# Reading a minibinder interface on a STAS domain-containing protein

The target, a STAS domain-containing protein: MTAFELPAIIDLDAIDAIRDRLADALEEGSVTVSGAGVERVSTNGLLLLVSAAETARRNHFEFAIATPSAAMGAAIERLGLSAQFSGMMRQ

The starting design, an 83-residue minibinder: GREEIIEKLEKLIEKTEDKDIKNALKELLEAVKKAKVSDEEKKEVVDIMISSYAFYLKNKPWDALGIVLVGFIKSLKKMLENA

Here is the predicted structure of the unmutated complex.
């Protein structure tokens, strides 16, 4: 199992690095990312995380977001993505 | 305006090869046309969709992204329908 922290600002500059780390980690097994430090997340950052969860599901691995920040939760709700995230969130 | 917002989605639909994404975009377009929200809110939804589409195109080799995009388009459609 691989674990790492998401950066405070998930925008255009951060997405490629997070994508590459997620893709590499998901080839090896289950992944947990910490959302505790996230202060802002773009729509594409959220789609990246849902894509990671779907990839894990297809390969019979688990994907979880530990300790999602209030900012992350707000962004998820604003975009109507609560259902897509509901099974991966760990408080 | 409203005409420009609709034209942006129509262009996305025309360019889309994936049948599931194309159908979801057509349903979003109809929801945008029917929605009782302001033109400013409609523009915001369409701008989000354009950005998400660009992200999808850049990252297409990631197998999961197509079905995730379809689900996201459906979420945007529901937001407009429930507004």
């Amino acid at each position: 199992m691989t674990a790492f922290e998401l950066p405070a600002i998930i925008d255009l500059d951060a997405i490629d690095a997070i994508r590459d780390r997620l893709a590499d980690a998901l080839e090896e097994g289950s992944v947990t990312v910490s959302g505790a430090g996230v202060e802002r997340v773009s729509t594409n950052g959220l789609l990246l995380l849902v894509s990671a969860a779907e990839t894990a599901r297809r390969n019979h691995f688990e994907f979880a977001i530990a300790t999602p920040s209030a900012a992350m939760g707000a962004a998820i709700e604003r975009l109507g993505l609560s259902a897509q995230f509901s099974g991966m969130m760990r408080q | 305006g409203r005409e420009e917002i609709i034209e942006k989605l129509e262009k996305l639909i025309e360019k889309t090869e994936d049948k599931d994404i194309k159908n979801a975009l057509k349903e979003l377009l109809e929801a945008v046309k029917k929605a009782k929200v302001s033109d400013e809110e409609k523009k915001e939804v369409v701008d989000i969709m354009i950005s998400s589409y660009a992200f999808y195109l850049k990252n297409k080799p990631w197998d999961a992204l197509g079905i995730v995009l379809v689900g996201f388009i459906k979420s945007l459609k529901k937001m407009l329908e429930n507004a």

The site is mostly helical. The target offers hydrophobic side chains, including Ile15, Leu47, Leu48, Val50, Leu79 and Leu81, among polar ones such as Thr43, Asn44, Ser51 and Thr55 and the charged Asp16, Arg19, Glu54 and Arg58. The starting binder meets this surface with helices 3 and 4 and the loop between them.

Every structure and binding outcome here comes from computation, not experiment. Each candidate is made from the running best and compared with it.

## Candidate 1: F55Q and A64M

Scored against the target, the F55Q and A64M variant shows a large predicted loss in affinity. Binder Phe55, in helix 3, lies against target Ile15, Asn44 and Leu48, whereas glutamine keeps only Asn44. In helix 4, binder Met64 trades alanine's contacts with target Ser51 and Glu54 for Leu47. Binder Trp62 also loses its hydrogen bond to target Thr55. Either substitution could be responsible, and neither is kept.

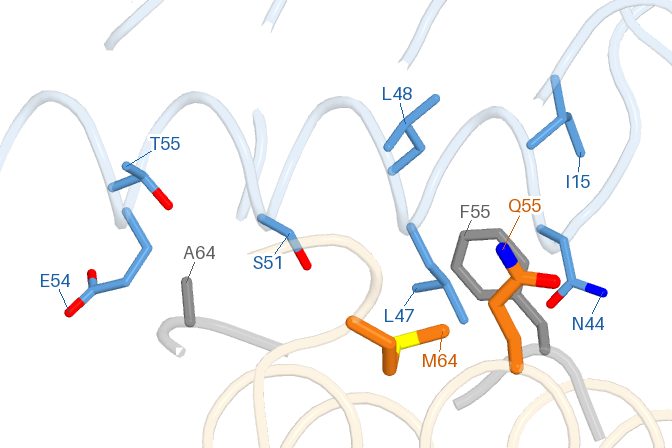
F55Q and A64M near target Ile15, Asn44, Leu47 and Ser51, with old side chains gray, new ones orange and target residues blue. These views use one predicted model apiece and draw its polar contacts as dashes; the description keeps to bonds found in a majority of the models.

## Candidate 2: G66L

G66L improves predicted binding. Neither glycine nor leucine at this helix 4 position keeps in contact with the target, although binder Ile48 now rests against target Thr43. Leucine favors helices more than glycine does, so it may steady the binder's fold. This candidate becomes the running best.

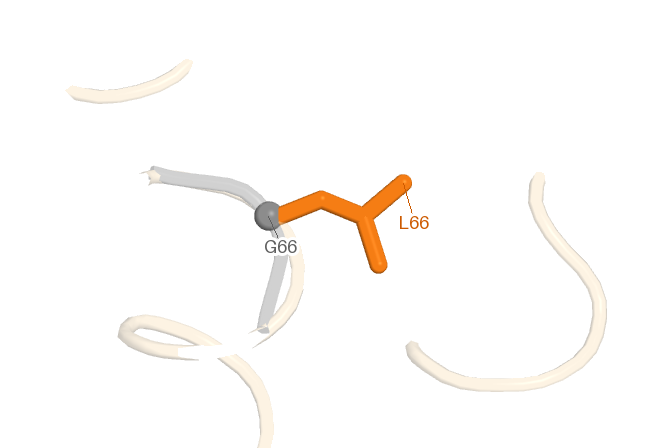
G66L, with no target residue close enough to draw.

## Candidate 3: W62Y

The modelled outcome of W62Y is a much less stable complex. From the binder's loop, Trp62 nestles among target Arg19, Leu48, Ser51 and Ala52 and hydrogen-bonds to Thr55. Tyrosine only grazes Arg19, suggesting that its single ring cannot fill the space occupied by the indole. Tryptophan stays.

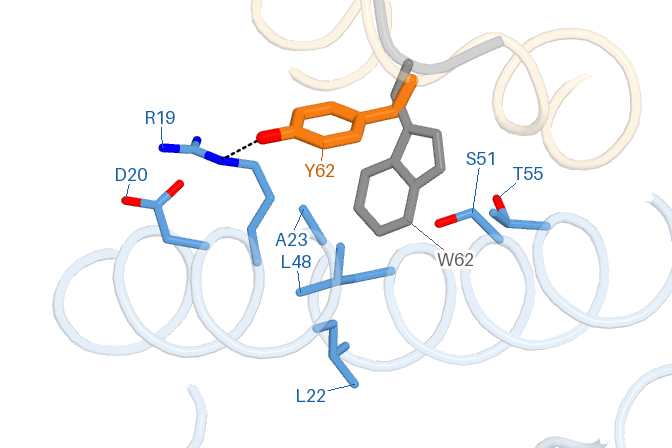
W62Y beside target Arg19, Leu48, Ser51 and Thr55.

## Candidate 4: T16V

The computed effect of T16V on binding, judged against the running best, is an improvement. This binder loop position has no lasting target contact with either threonine or the similarly shaped, nonpolar valine, so the contacts do not explain the gain. T16V is carried forward with G66L.

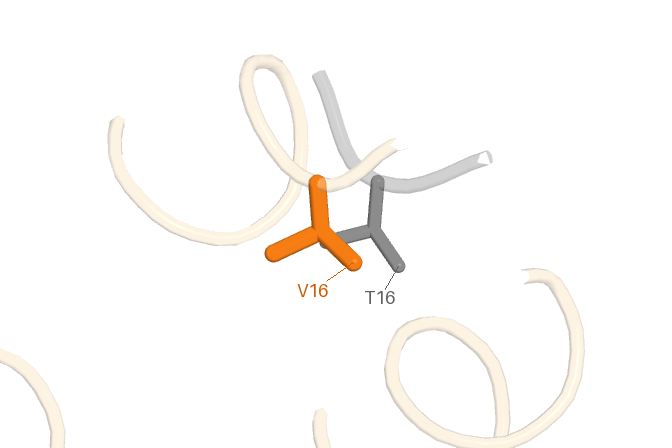
T16V, with no target residue within drawing range.

## Candidate 5: I67P and L76I

In silico, I67P with L76I should leave affinity about the same. Both sit in binder helix 4. Ile67 leans on target Glu54, while proline merely brushes Arg58. Binder Ile76 meets target Leu79 more fully than leucine did. The effects may cancel, or both may be small. The running best is unchanged.

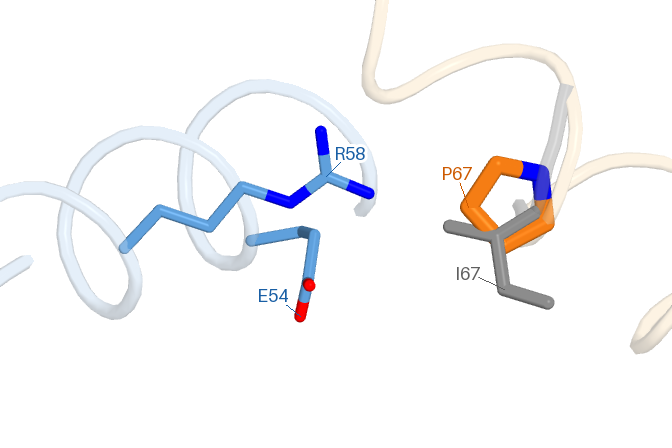
I67P beside target Glu54 and Arg58.

## Candidate 6: I48N

Variant I48N shows a large predicted loss in affinity. Binder Ile48, in helix 3, sits against target Thr43, and asparagine replaces that packing with a hydrogen bond. A polar group must shed water to enter an interface, and the new bond may not repay that cost. Isoleucine is retained.

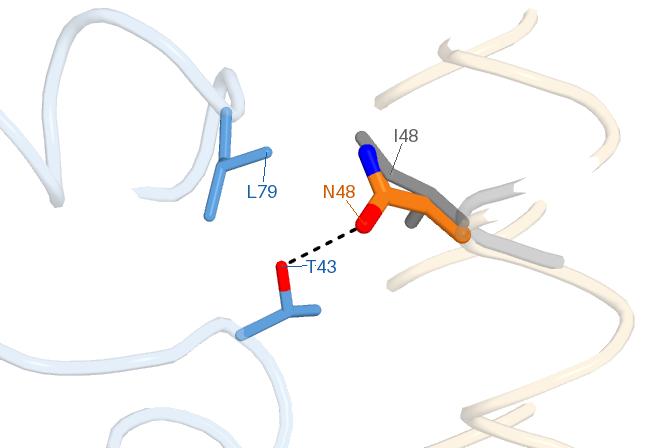
I48N near target Thr43 and Leu79.

## Candidate 7: E7N

E7N has essentially no effect on predicted binding. The substitution removes a negative charge from binder helix 1, but neither side chain engages the target steadily. It is not carried forward.

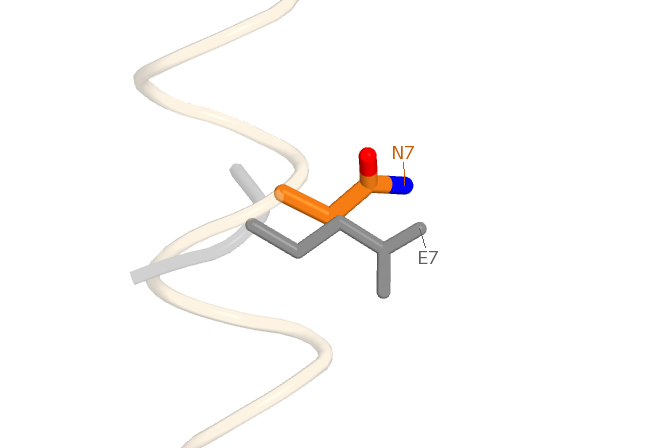
E7N, with no target residue near enough to show.

## Candidate 8: I48S and F72V

Together, I48S and F72V greatly destabilize the modelled complex. Binder Ser48, like asparagine before it, swaps packing for a hydrogen bond to target Thr43. In helix 4, binder Phe72 spans target Thr43, Leu47 and Leu81, but valine reaches only Leu81. Contacts gained elsewhere apparently cannot compensate for the smaller side chains, whose separate effects are unknown. Both are dropped.

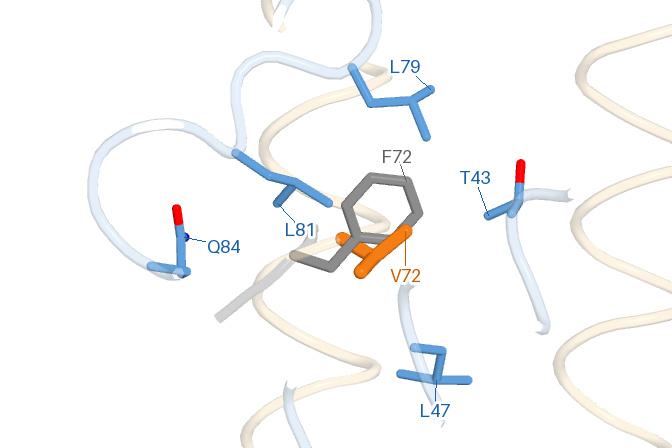
F72V facing target Thr43, Leu47 and Leu81.

## Candidate 9: F55Y and D63A

The predicted effect of F55Y with D63A is a large reduction in binding. Beforehand, binder Phe55 contacts target Ile15 and Asn44, while binder Asp63, in helix 4, skims target Arg58. The variant cannot be placed reliably on the target, so its contacts are uncertain and neither substitution can be singled out. The running best stands.

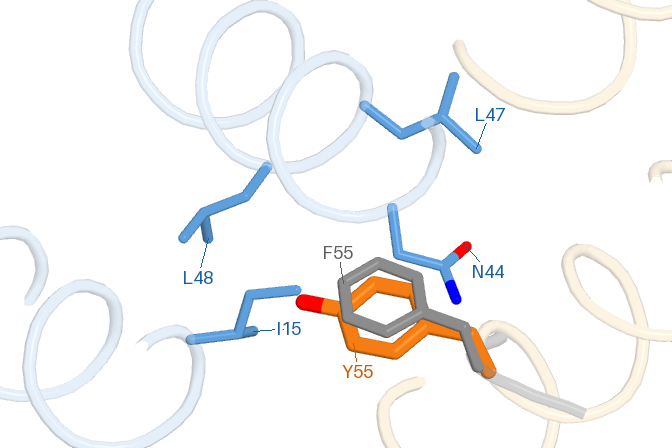
F55Y near target Ile15, Asn44, Leu47 and Leu48.

## Candidate 10: W62F

In silico, W62F should lower affinity sharply. Phenylalanine in the binder's loop still meets target Arg19 and Ser51, but loses Leu48 and Ala52 and has no ring NH to offer Thr55. Alongside the tyrosine result, this suggests that an aromatic ring alone is not enough. Trp62 remains.

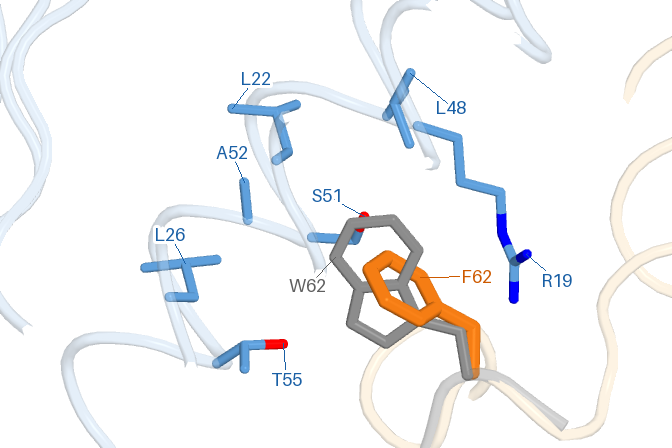
W62F among target Arg19, Leu48, Ser51, Ala52 and Thr55.

## Candidate 11: A64W

Scored against the target, A64W gives a large computed loss in affinity. Binder Ala64 fits against target Ser51 and Glu54, whereas tryptophan covers Glu54, Thr55 and Arg58. Binder Trp62 meanwhile loses target Ala52 and its hydrogen bond to Thr55. The added bulk probably crowds that neighbor, and alanine is kept.

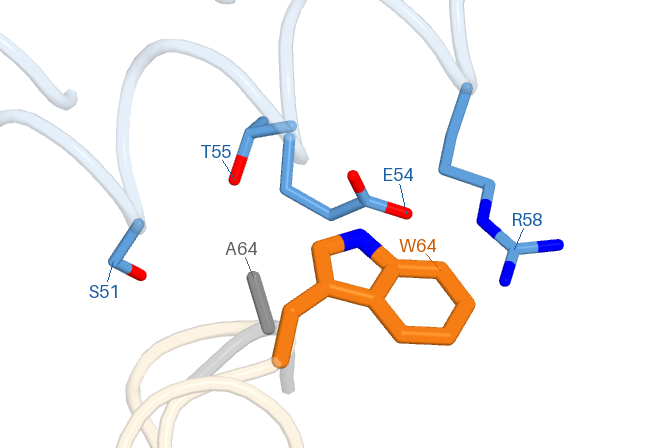
A64W beside target Ser51, Glu54, Thr55 and Arg58.

## Candidate 12: I48R and M79W

I48R with M79W greatly weakens predicted binding. Binder Arg48 leaves target Thr43 for Leu79 and brings its positive charge near target Arg78. In helix 4, binder Met79 lies against target Leu79 and Gly80, while tryptophan finds no stable partner. Repulsion and lost packing may both contribute. Neither substitution is adopted.

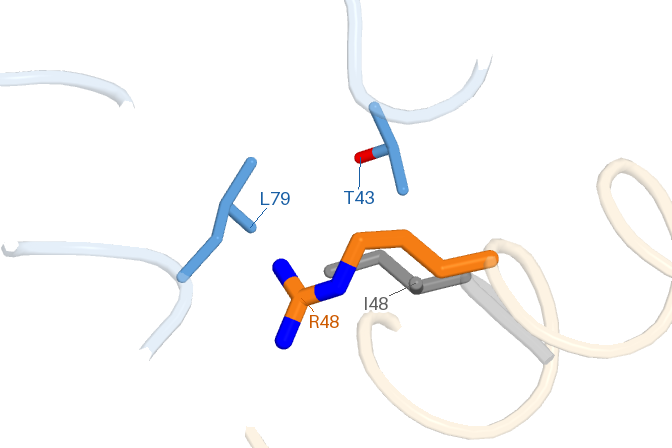
I48R near target Thr43 and Leu79.

## Candidate 13: S52Y

The modelled outcome of S52Y is a strongly destabilized complex. Binder Ser52, in helix 3, lightly touches target Thr43, Asn44 and Leu47. Tyrosine presses against Thr43 and Leu47, and other contacts appear, but binder Phe72 loses target Thr43 and binder Ala64 loses target Ser51. The ring may wedge the surfaces into a poorer fit. Serine stays.

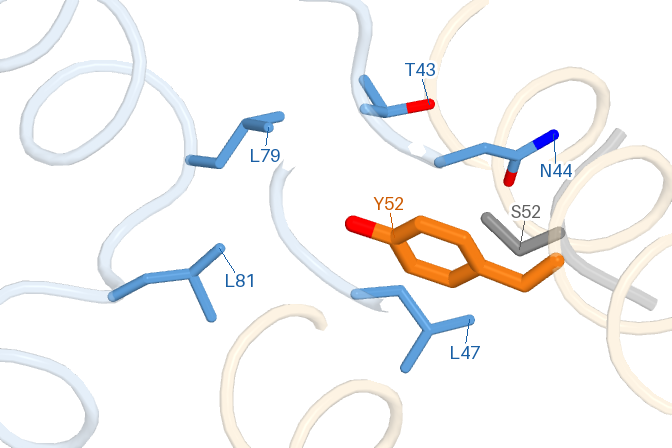
S52Y facing target Thr43, Asn44 and Leu47.

## Candidate 14: F55Q

Judged against the running best, F55Q alone brings a large reduction in predicted binding. Binder Phe55 rests on target Ile15 and Asn44, but glutamine yields no trustworthy bound arrangement to compare. Lost hydrophobic packing is a plausible cause. F55Q is therefore unfavorable even without A64M, and it is discarded.

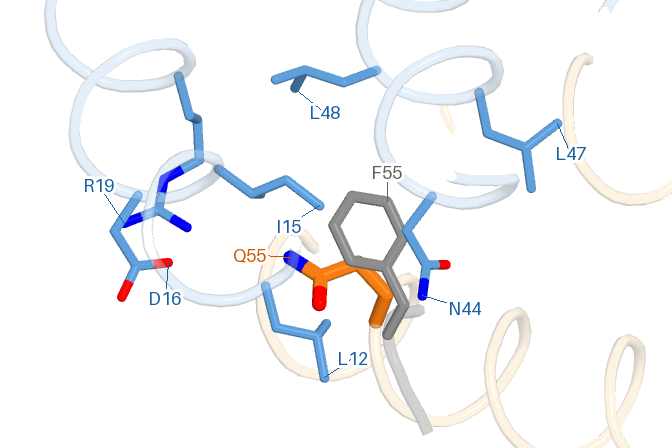
F55Q near target Ile15, Asn44 and Leu48.

## Candidate 15: P61K and I67P

In silico, P61K with I67P should raise affinity. Binder loop position 61 holds no steady target contact before or after, and Pro67 again gives up target Glu54 for a glancing touch on Arg58. Binder Trp62, however, now also reaches target Leu22, Ala23 and Leu26. Proline restricts the backbone, so removing one and adding another may reseat the loop. The credit belongs to the pair, and both join the running best.

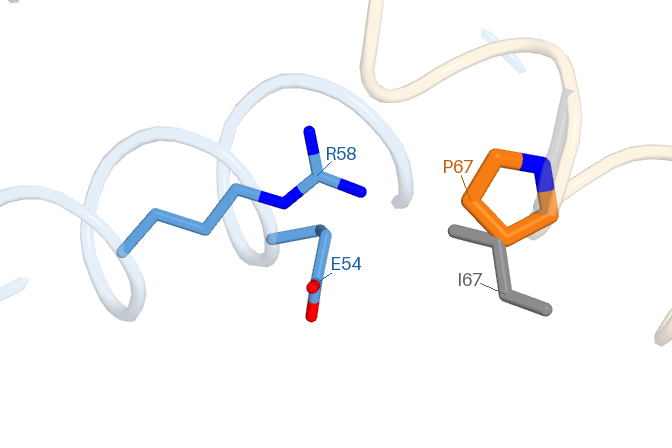
I67P near target Glu54 and Arg58.

## Candidate 16: A64V and L76I

The A64V and L76I variant shows no appreciable change in predicted affinity. Binder Val64 keeps target Ser51 and Glu54 and adds Arg58, while binder Ile76 settles against target Leu79. Perhaps offsetting this, binder Ser52 loses a hydrogen bond to target Asn44, and binder Trp62 loses target Leu22 and Ala23. Neither substitution is kept.

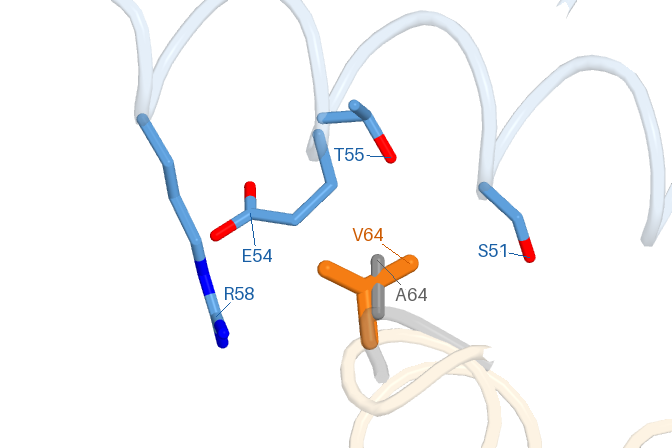
A64V beside target Ser51, Glu54, Thr55 and Arg58.

## The overall best design

Candidate 15 is the overall best, carrying T16V, P61K, G66L and I67P. It is predicted to bind far better than the start, with a confidently modelled interface.

Its sequence: GREEIIEKLEKLIEKVEDKDIKNALKELLEAVKKAKVSDEEKKEVVDIMISSYAFYLKNKKWDALLPVLVGFIKSLKKMLENA

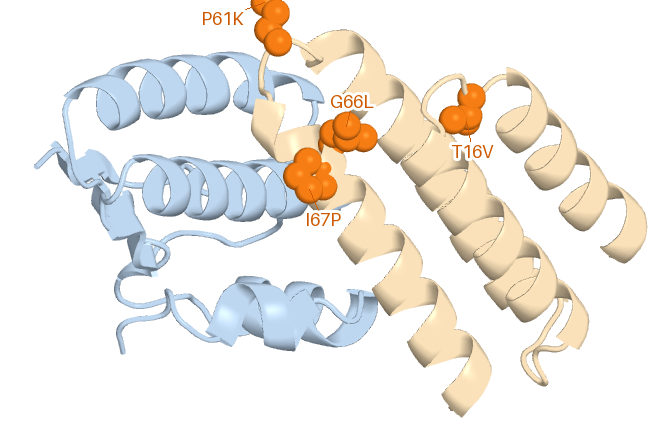
The whole final complex, target pale blue and binder pale orange, with side chains that differ from the start as orange spheres.

## What this target wants from a binder

The predictions favor tryptophan at binder position 62, enclosed by target Arg19, Leu22, Leu26, Leu48 and their neighbors and hydrogen-bonded to Thr55. They also favor hydrophobic packing from binder Phe55 onto target Ile15 and Asn44, and from binder Ile48 onto target Thr43. Binder Val68, Phe72 and Met79 extend that packing across target Leu47, Val50, Leu79 and Leu81, though none is varied alone.

Small side chains appear to suit binder positions 52 and 64, with valine tolerated at 64 alongside L76I. Binder Ser51 and Ser52 hydrogen-bond to target Asn44. Binder Lys58, Asn59 and Ser75 make polar links to target Asp16, Arg19 and Gln84, respectively, whose importance is untested.

The predictions argue against smaller aromatics at binder position 62, polar replacements at 48 and 55, and bulky rings at 52 and 64. They favor preserving the main contact residues while adjusting the loops and helices that support them.